Reshaping a nanobody against an archaeal Lrp/AsnC regulator

The surface this nanobody covers has three parts: a helix rich in arginines, a strand with two neighbouring isoleucines, and a second helix offering glutamine, lysine and alanine. It belongs to an archaeal transcriptional regulator of the Lrp/AsnC family. All structures and binding effects here are computed, not observed in experiments.

Target sequence: MDERDWKIIELLNRNARISNIEIAKNLGISEGTVRHRIQKMLNDGVIRNFTVSLGSGALTSIILVKVRTEDSSKVLLELRRRFDEIYELSGSYDFSVRIIAQKLDQVNKAADAIRSISGVKETDTLIRLV

Starting binder: QVQLVESGGGLVQAGGSLRLSCAASGFTFSRRPMWWYRQAPGKEREWVAAISSSGRDTWYADSVKGRFTISRDNAKNTVYLQMNSLKPEDTAVYYCNVVVPINTYDFEEYWGQGTQVTVSA

Backbone model:
Amino acid sequence: MDERDWKIIELLNRNARISNIEIAKNLGISEGTVRHRIQKMLNDGVIRNFTVSLGSGALTSIILVKVRTEDSSKVLLELRRRFDEIYELSGSYDFSVRIIAQKLDQVNKAADAIRSISGVKETDTLIRLV
Amino acid sequence: QVQLVESGGGLVQAGGSLRLSCAASGFTFSRRPMWWYRQAPGKEREWVAAISSSGRDTWYADSVKGRFTISRDNAKNTVYLQMNSLKPEDTAVYYCNVVVPINTYDFEEYWGQGTQVTVSA
């Protein structure tokens, strides 16, 4: 990761729809170089995905996950192959998974899938209010 | 249409080596971690190894640690399993596997047809 890669990330974080041409103009490099650097960051896992930030009123859930300590790295891998937005936590839960859904039964389906992962001890489904 | 095609299986004597390949198509391979599983006759399918999307991180079942190496070539959309010091108990059909998220709450799991590995005493 160099300074140019971080500047690309900053531009994408503010507007993931910014064109490679606009990024290239900002950095004084070629559009092809921007495209290559973004692809490399995707391949290296520096950029995991592109997503949206929804306002209030959208059905958003955070599913908290508690795991057996010896299974933590395996469960994280199983979570990452199934879901896009996962955070490792320092509290009484080990991970969180953010879900955007239209209906509560879709959230329940995701929670069931998480509970079925070997090493998951419990989950707690939090629904965003308003 | 996600497709996973395993190859490289065969008959080998104990102590020998084989390299399995899994050619993948129909999804963004470089963004997905990949798994190898195996299933011996009369037994449940068991996990063997996993590799991160970048190839930087790898994980192995205890039964294969130090003998098997998983790797990937994202330019060729291929994941590999190098199997060394093979034992008769490694005899199984080997499958590659991927999970592809559909949206934030749902996903689909795909399996290849498998490749037979037979290790003779």

Numbering runs sequentially along each chain, without an antibody numbering scheme. Substitutions always refer to the binder, and each trial builds on the best design so far, initially the starting one.

Trial 1. Q: If P33L + S53F + Y105R went into the binder, would the complex be more or less stable? A: Much less stable, by prediction. The variant has no reliable placement on the target. Binder P33 in CDR1 had rested on target R81, while S53 in CDR2 had no steady partner. In CDR3, Y105 had lain against target I99 and A101 and hydrogen-bonded to Q106. A charged arginine may suit that partly greasy site poorly, though the three effects cannot be separated.

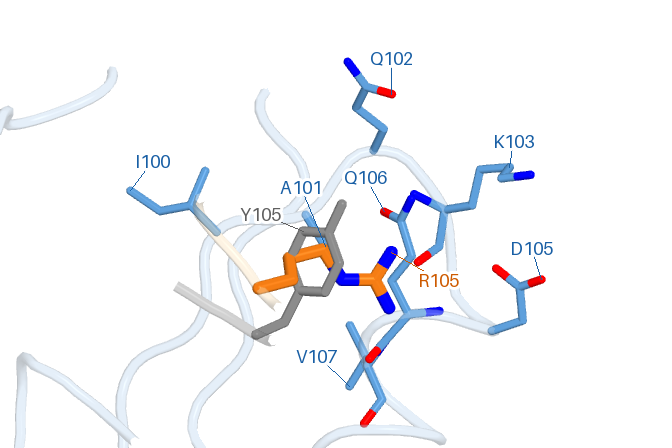
Y105R laid onto the earlier pose near target I100, A101 and Q106, with the old side chain gray, the new one orange and target residues blue. Dashes in these pictures mark polar contacts in a single prediction; some don't hold up in repeat predictions, and the text doesn't count them.

Trial 2. Q: Would R56Y + F107I + E109Q hurt how this binder sticks to the target? A: Yes, it is predicted to hurt badly. No dependable pose emerges. Binder R56 in CDR2 only grazed target D44, but two CDR3 contacts were at stake: F107 against target R82 and A113, and the salt bridge from E109 to target R81. Isoleucine lacks the flat ring and glutamine lacks the charge, so either could be responsible.

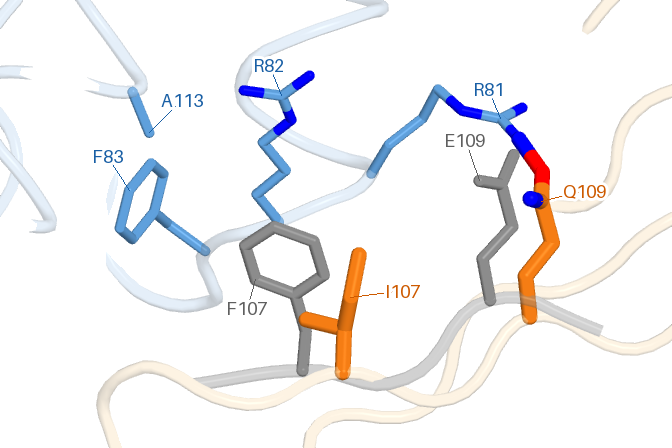
F107I and E109Q beside target R81, R82, F83 and A113.

Trial 3. Q: Could you help me understand the effect of S30L + Y105F + D106V on recognition of the target? A: Predicted recognition suffers. The pose becomes uncertain. Binder S30 in CDR1 had no regular contact. Phenylalanine at 105 removes the hydroxyl, a likely source of the hydrogen bond to target Q106, and valine at 106 cannot form aspartate's salt bridge with target K109. Losing these polar links is a plausible cause.

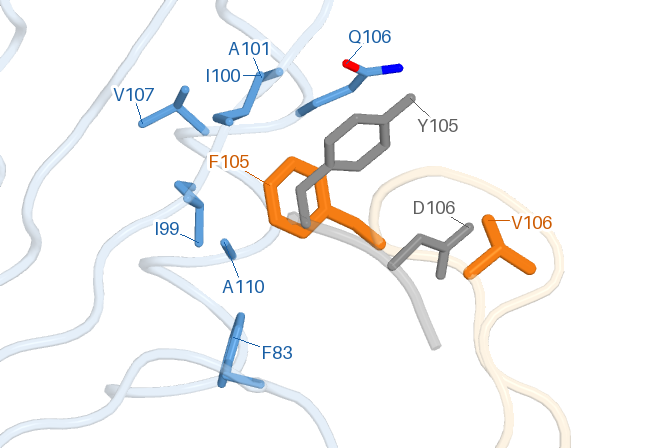
Y105F and D106V near target I99, Q106 and A110.

Trial 4. Q: After W35Q + T104W, how well does this binder bind? A: Better than before, the prediction says. In CDR1, binder W35 had covered target L77, E78 and R81. Glutamine gives up L77 but hydrogen-bonds to E78 and stays against R81. In CDR3, tryptophan at 104 loses threonine's hydrogen bond to the target I100 backbone but still lies on I99 and I100, good partners for a large nonpolar ring. Binder W47 also reaches target K74, and binder W59 hydrogen-bonds to target S73. The pair shares the credit and is carried forward.

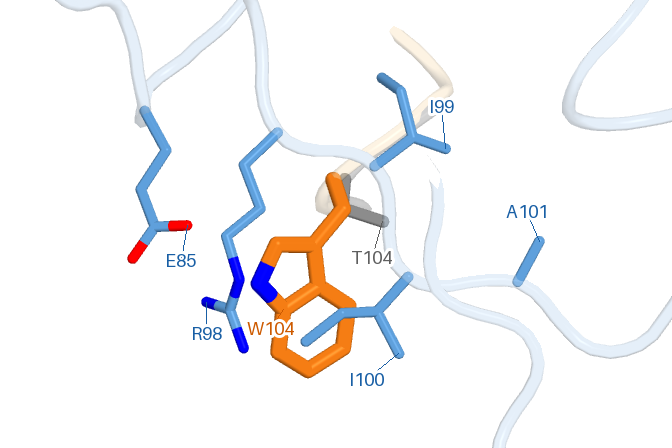
T104W beside target R98, I99 and I100.

Trial 5. Q: If we swap in R32Q + W104T, does the binder hold on any differently? A: Yes, its predicted hold is far weaker. It finds no convincing pose. Binder R32 in CDR1 had been hydrogen-bonding to the backbone of target R80, which the shorter glutamine may not reach. Threonine also covers less of target I99 and I100 than tryptophan can. The starting design had a defined pose with T104, so suspicion falls on R32Q or on the combination with Q35.

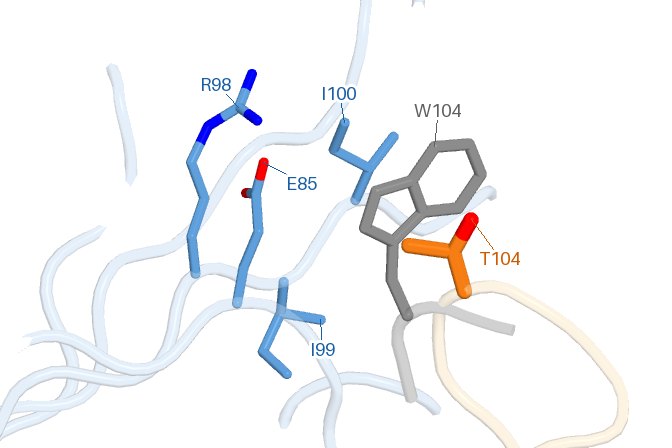
W104T laid onto the earlier pose near target I99 and I100.

Trial 6. Q: With P33F + W104P in the binder, would the complex be more or less stable? A: Far less stable, as modelled. No trustworthy placement is found. Binder P33 had sat against target L77 and R81, and W104 against target I99 and I100. The pair adds bulk at one patch while removing it and restricting the backbone at the other, perhaps more than this pose can absorb.

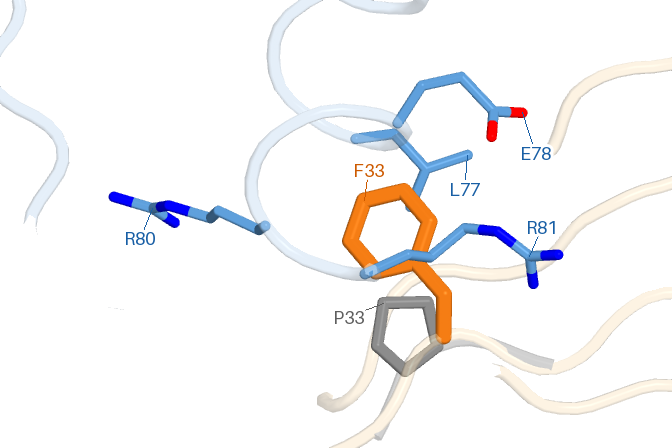
P33F laid onto the earlier pose near target L77, R80 and R81.

Trial 7. Q: Would P33F + Q35W + R56S weaken the binder's grip? A: Yes, it is expected to. The binder shifts, and F33 meets target R80 where proline had met L77 and R81. W35 touches only target R81, without glutamine's bond to E78. Position 56 has no steady partner before or after. Binder Y37 gains a hydrogen bond to target R81 and binder W47 moves from target K74 to L77, but binder R32 loses its backbone bond and W59 leaves target S73. The losses seem to outweigh the gains.

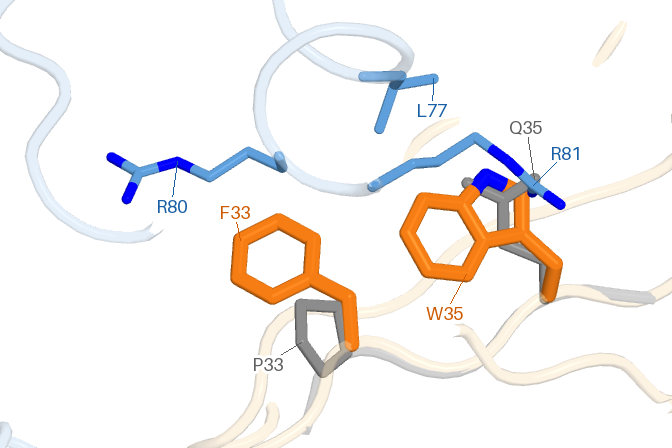
Q35W and P33F near target L77, R80 and R81, with the old binder laid onto the new pose.

Trial 8. Q: What does R56S + W104P do to recognition of the target? A: Recognition is predicted to suffer greatly. The pose is unresolved. Binder R56 had no lasting contact to lose, so the likelier cause is taking the W104 ring off target I99 and I100, on which this version of the binder may depend.

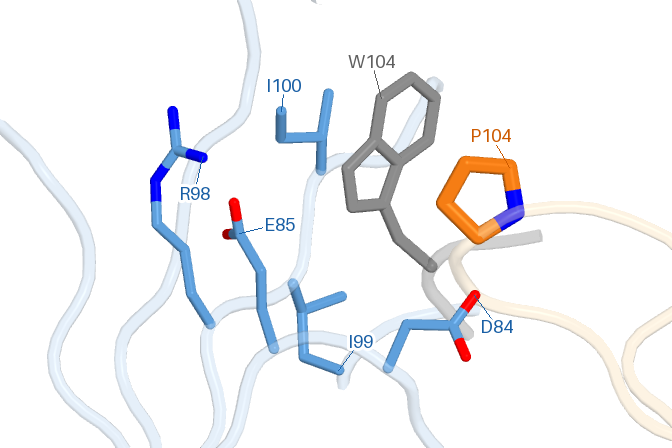
W104P laid onto the earlier pose near target R98, I99 and I100.

Trial 9. Q: After V100I + D106Y, how well does the binder bind? A: Much less well, according to the prediction. No pose can be trusted. Binder V100 in CDR3 only brushed target R81, and isoleucine adds just one carbon. Tyrosine at 106 is the bigger change, replacing the salt bridge to target K109 with a bulky neutral ring. As in trial 3, the lost charge is a suspect, though it never changes alone.

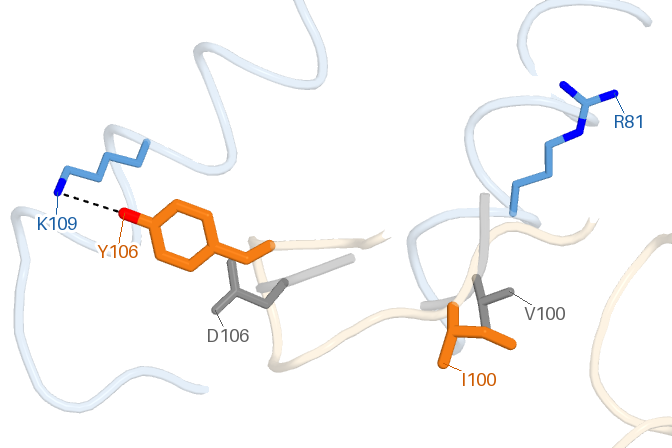
D106Y and V100I with target K109 and R81.

Trial 10. Q: If we swap in P33F + R56S + W104P, does the binder hold on differently? A: Yes, its modelled hold drops sharply. Again there is no reliable pose. This merges trials 6 and 8, altering binder P33 against target L77 and R81 while removing the ring from target I99 and I100. Neither F33 nor S56 appears to make up for that in a binder carrying Q35.

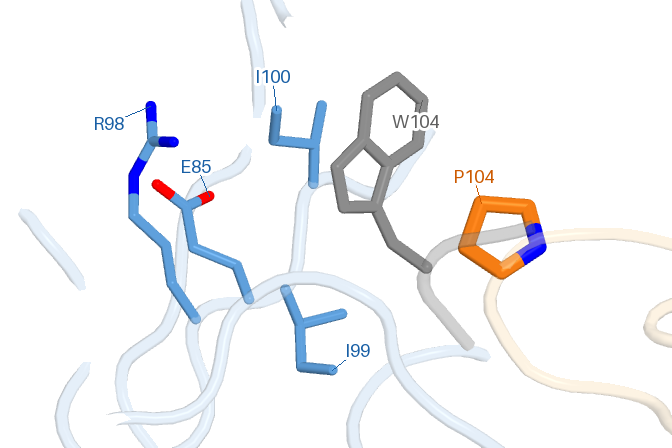
W104P beside target E85, R98, I99 and I100.

Trial 11. Q: If S52H + V100L + P101G went in, would the complex be more or less stable? A: It is computed to be far less stable. The binder has no clear placement. Its S52 in CDR2 and V100 only skimmed target L77 and R81, respectively, but P101 in CDR3 lay along target R81, R82, F83 and D84. Glycine removes that surface and loosens the loop, which may be the main cost.

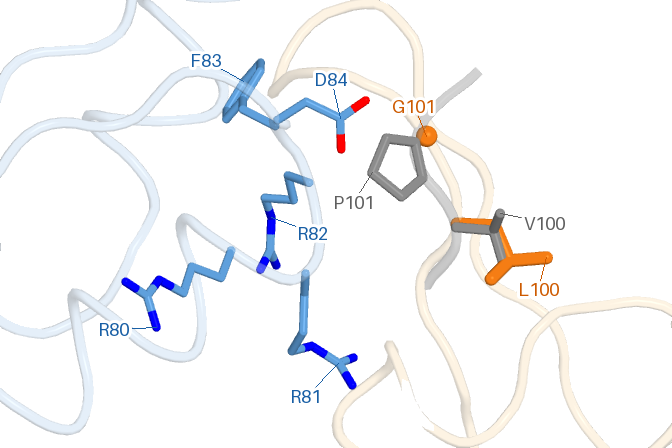
P101G and V100L laid onto the earlier pose along target R80 to D84.

Trial 12. Q: Would P33F + Q35W + N103R hurt how the binder sticks? A: No, it is predicted to help. The pose shifts, with F33 now covering target L77, R80 and R81, and W35 spanning target K74, L77, E78 and R81. Such rings suit leucine and the long carbon stems of charged side chains. Binder R56 reaches target D44 and W104 adds target A101 and Q102, while binder R32 loses its bond to target R80 and W59 leaves target S73.

Trial 7 had the same two rings, so the difference lies in gaining R103, keeping R56, or both. Position 103 in CDR3 has no steady contact before or after, so contacts do not explain its role. All three substitutions are kept.

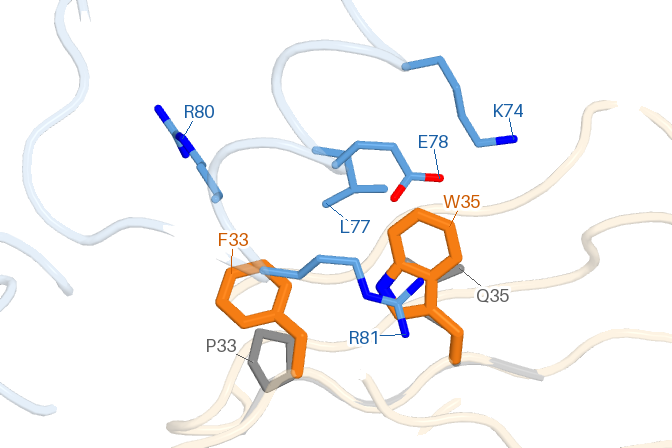
Q35W and P33F near target K74, L77, E78, R80 and R81, with the old binder laid onto the new pose.

Trial 13. Q: How does V98D + Y105L affect recognition of the target? A: Predicted recognition falls steeply. No credible pose remains. Binder Y105 had been nestled among target F83, I99, I100, Q106 and A110, with a hydrogen bond to the I100 backbone. Leucine has neither its reach nor its hydroxyl. Binder V98 only grazed target R81, but an aspartate at the base of CDR3 could also unsettle the loop.

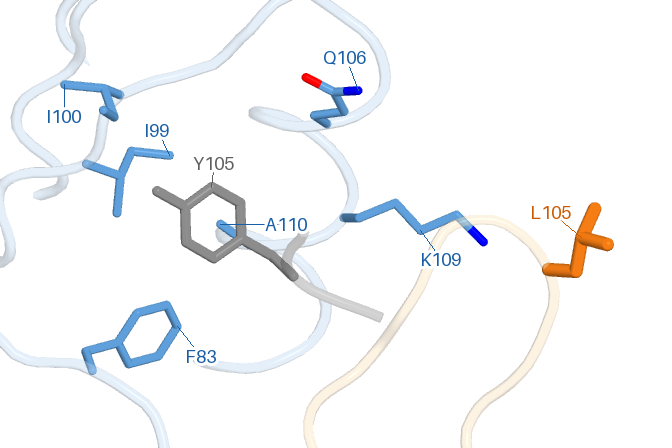
Y105L laid onto the earlier pose among target F83, I99, I100, Q106 and A110.

Trial 14. Q: After R56K + F107M, how well does the binder bind? A: Less well than before, by prediction. Lysine at 56 keeps the charge but hardly reaches target D44. Methionine at 107 retains target R82 and F83 but loses A113, suggesting that a flexible chain fills this site less well than a ring. Binder R32 also loses the hydrogen bond it had been making to the target R81 backbone.

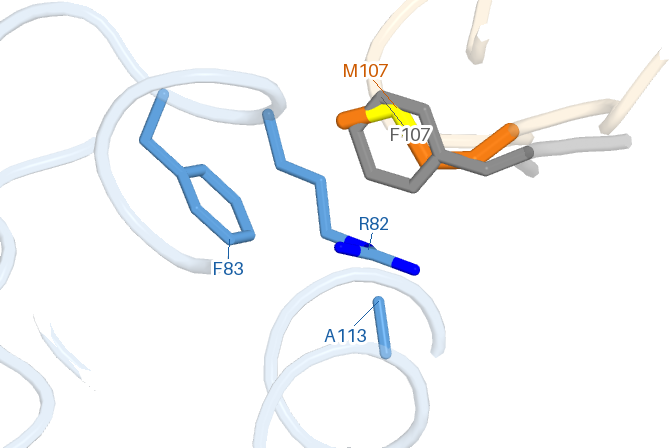
F107M beside target R82, F83 and A113.

Trial 15. Q: If we swap in R56A + W104P, does the binder hold on any differently? A: Yes, it is predicted to hold on better. Alanine at 56 leaves target D44 and just brushes N43. Proline at 104 keeps only target Q106 from tryptophan's contacts with I100, A101, Q102 and Q106. These reduced contacts do not explain the gain. Proline may steady CDR3 in the pose reached in trial 12, whereas trials 6, 8 and 10 placed it in a binder without W35 or R103. Both substitutions are kept.

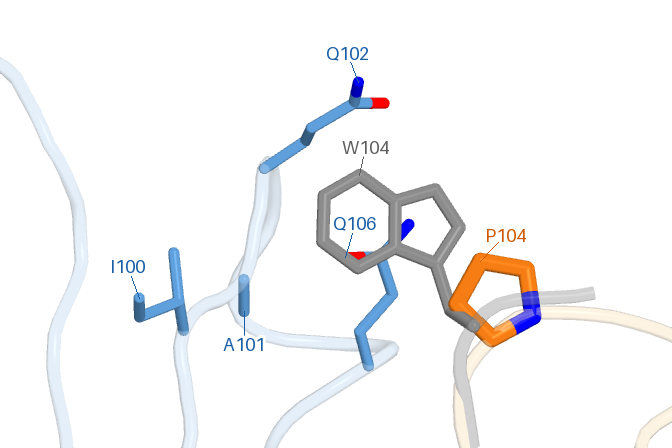
W104P near target I100, A101, Q102 and Q106.

That last design is the best overall, with a confidently modelled interface and much better predicted binding than the start. Its net changes are P33F + R56A + N103R + T104P.

Final binder: QVQLVESGGGLVQAGGSLRLSCAASGFTFSRRFMWWYRQAPGKEREWVAAISSSGADTWYADSVKGRFTISRDNAKNTVYLQMNSLKPEDTAVYYCNVVVPIRPYDFEEYWGQGTQVTVSA

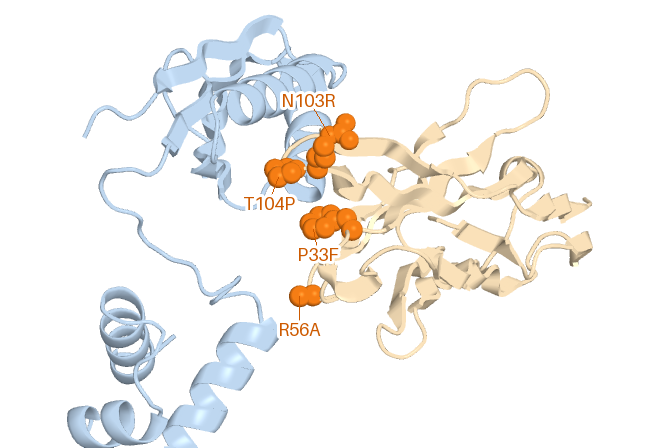
The whole final complex, with the target pale blue, the binder pale orange and side chains that differ from the start as orange spheres.

So what does this target want? Along its helix from K74 to R81, the predictions favor aromatic cover from binder F33, W35, W47 and W59. Polar partners complete the patch: binder R32 bonds to the target R81 backbone, N97 bonds to the same residue, and D57 forms a salt bridge with target R80.

In CDR3, they favor nonpolar V99 against target R81 and R82, a tyrosine at 105 bonding to the target I100 backbone, an aspartate at 106 beside target K109, and a phenylalanine at 107 against target R82, F83 and A113. Every variant that replaced binder R32, P101, Y105, D106 or F107 fared worse, so such changes are best avoided, although none was tested alone. Positions 33, 35, 56 and 104 depend on their company: proline at 104 is favored only in the design that also has F33, W35, A56 and R103.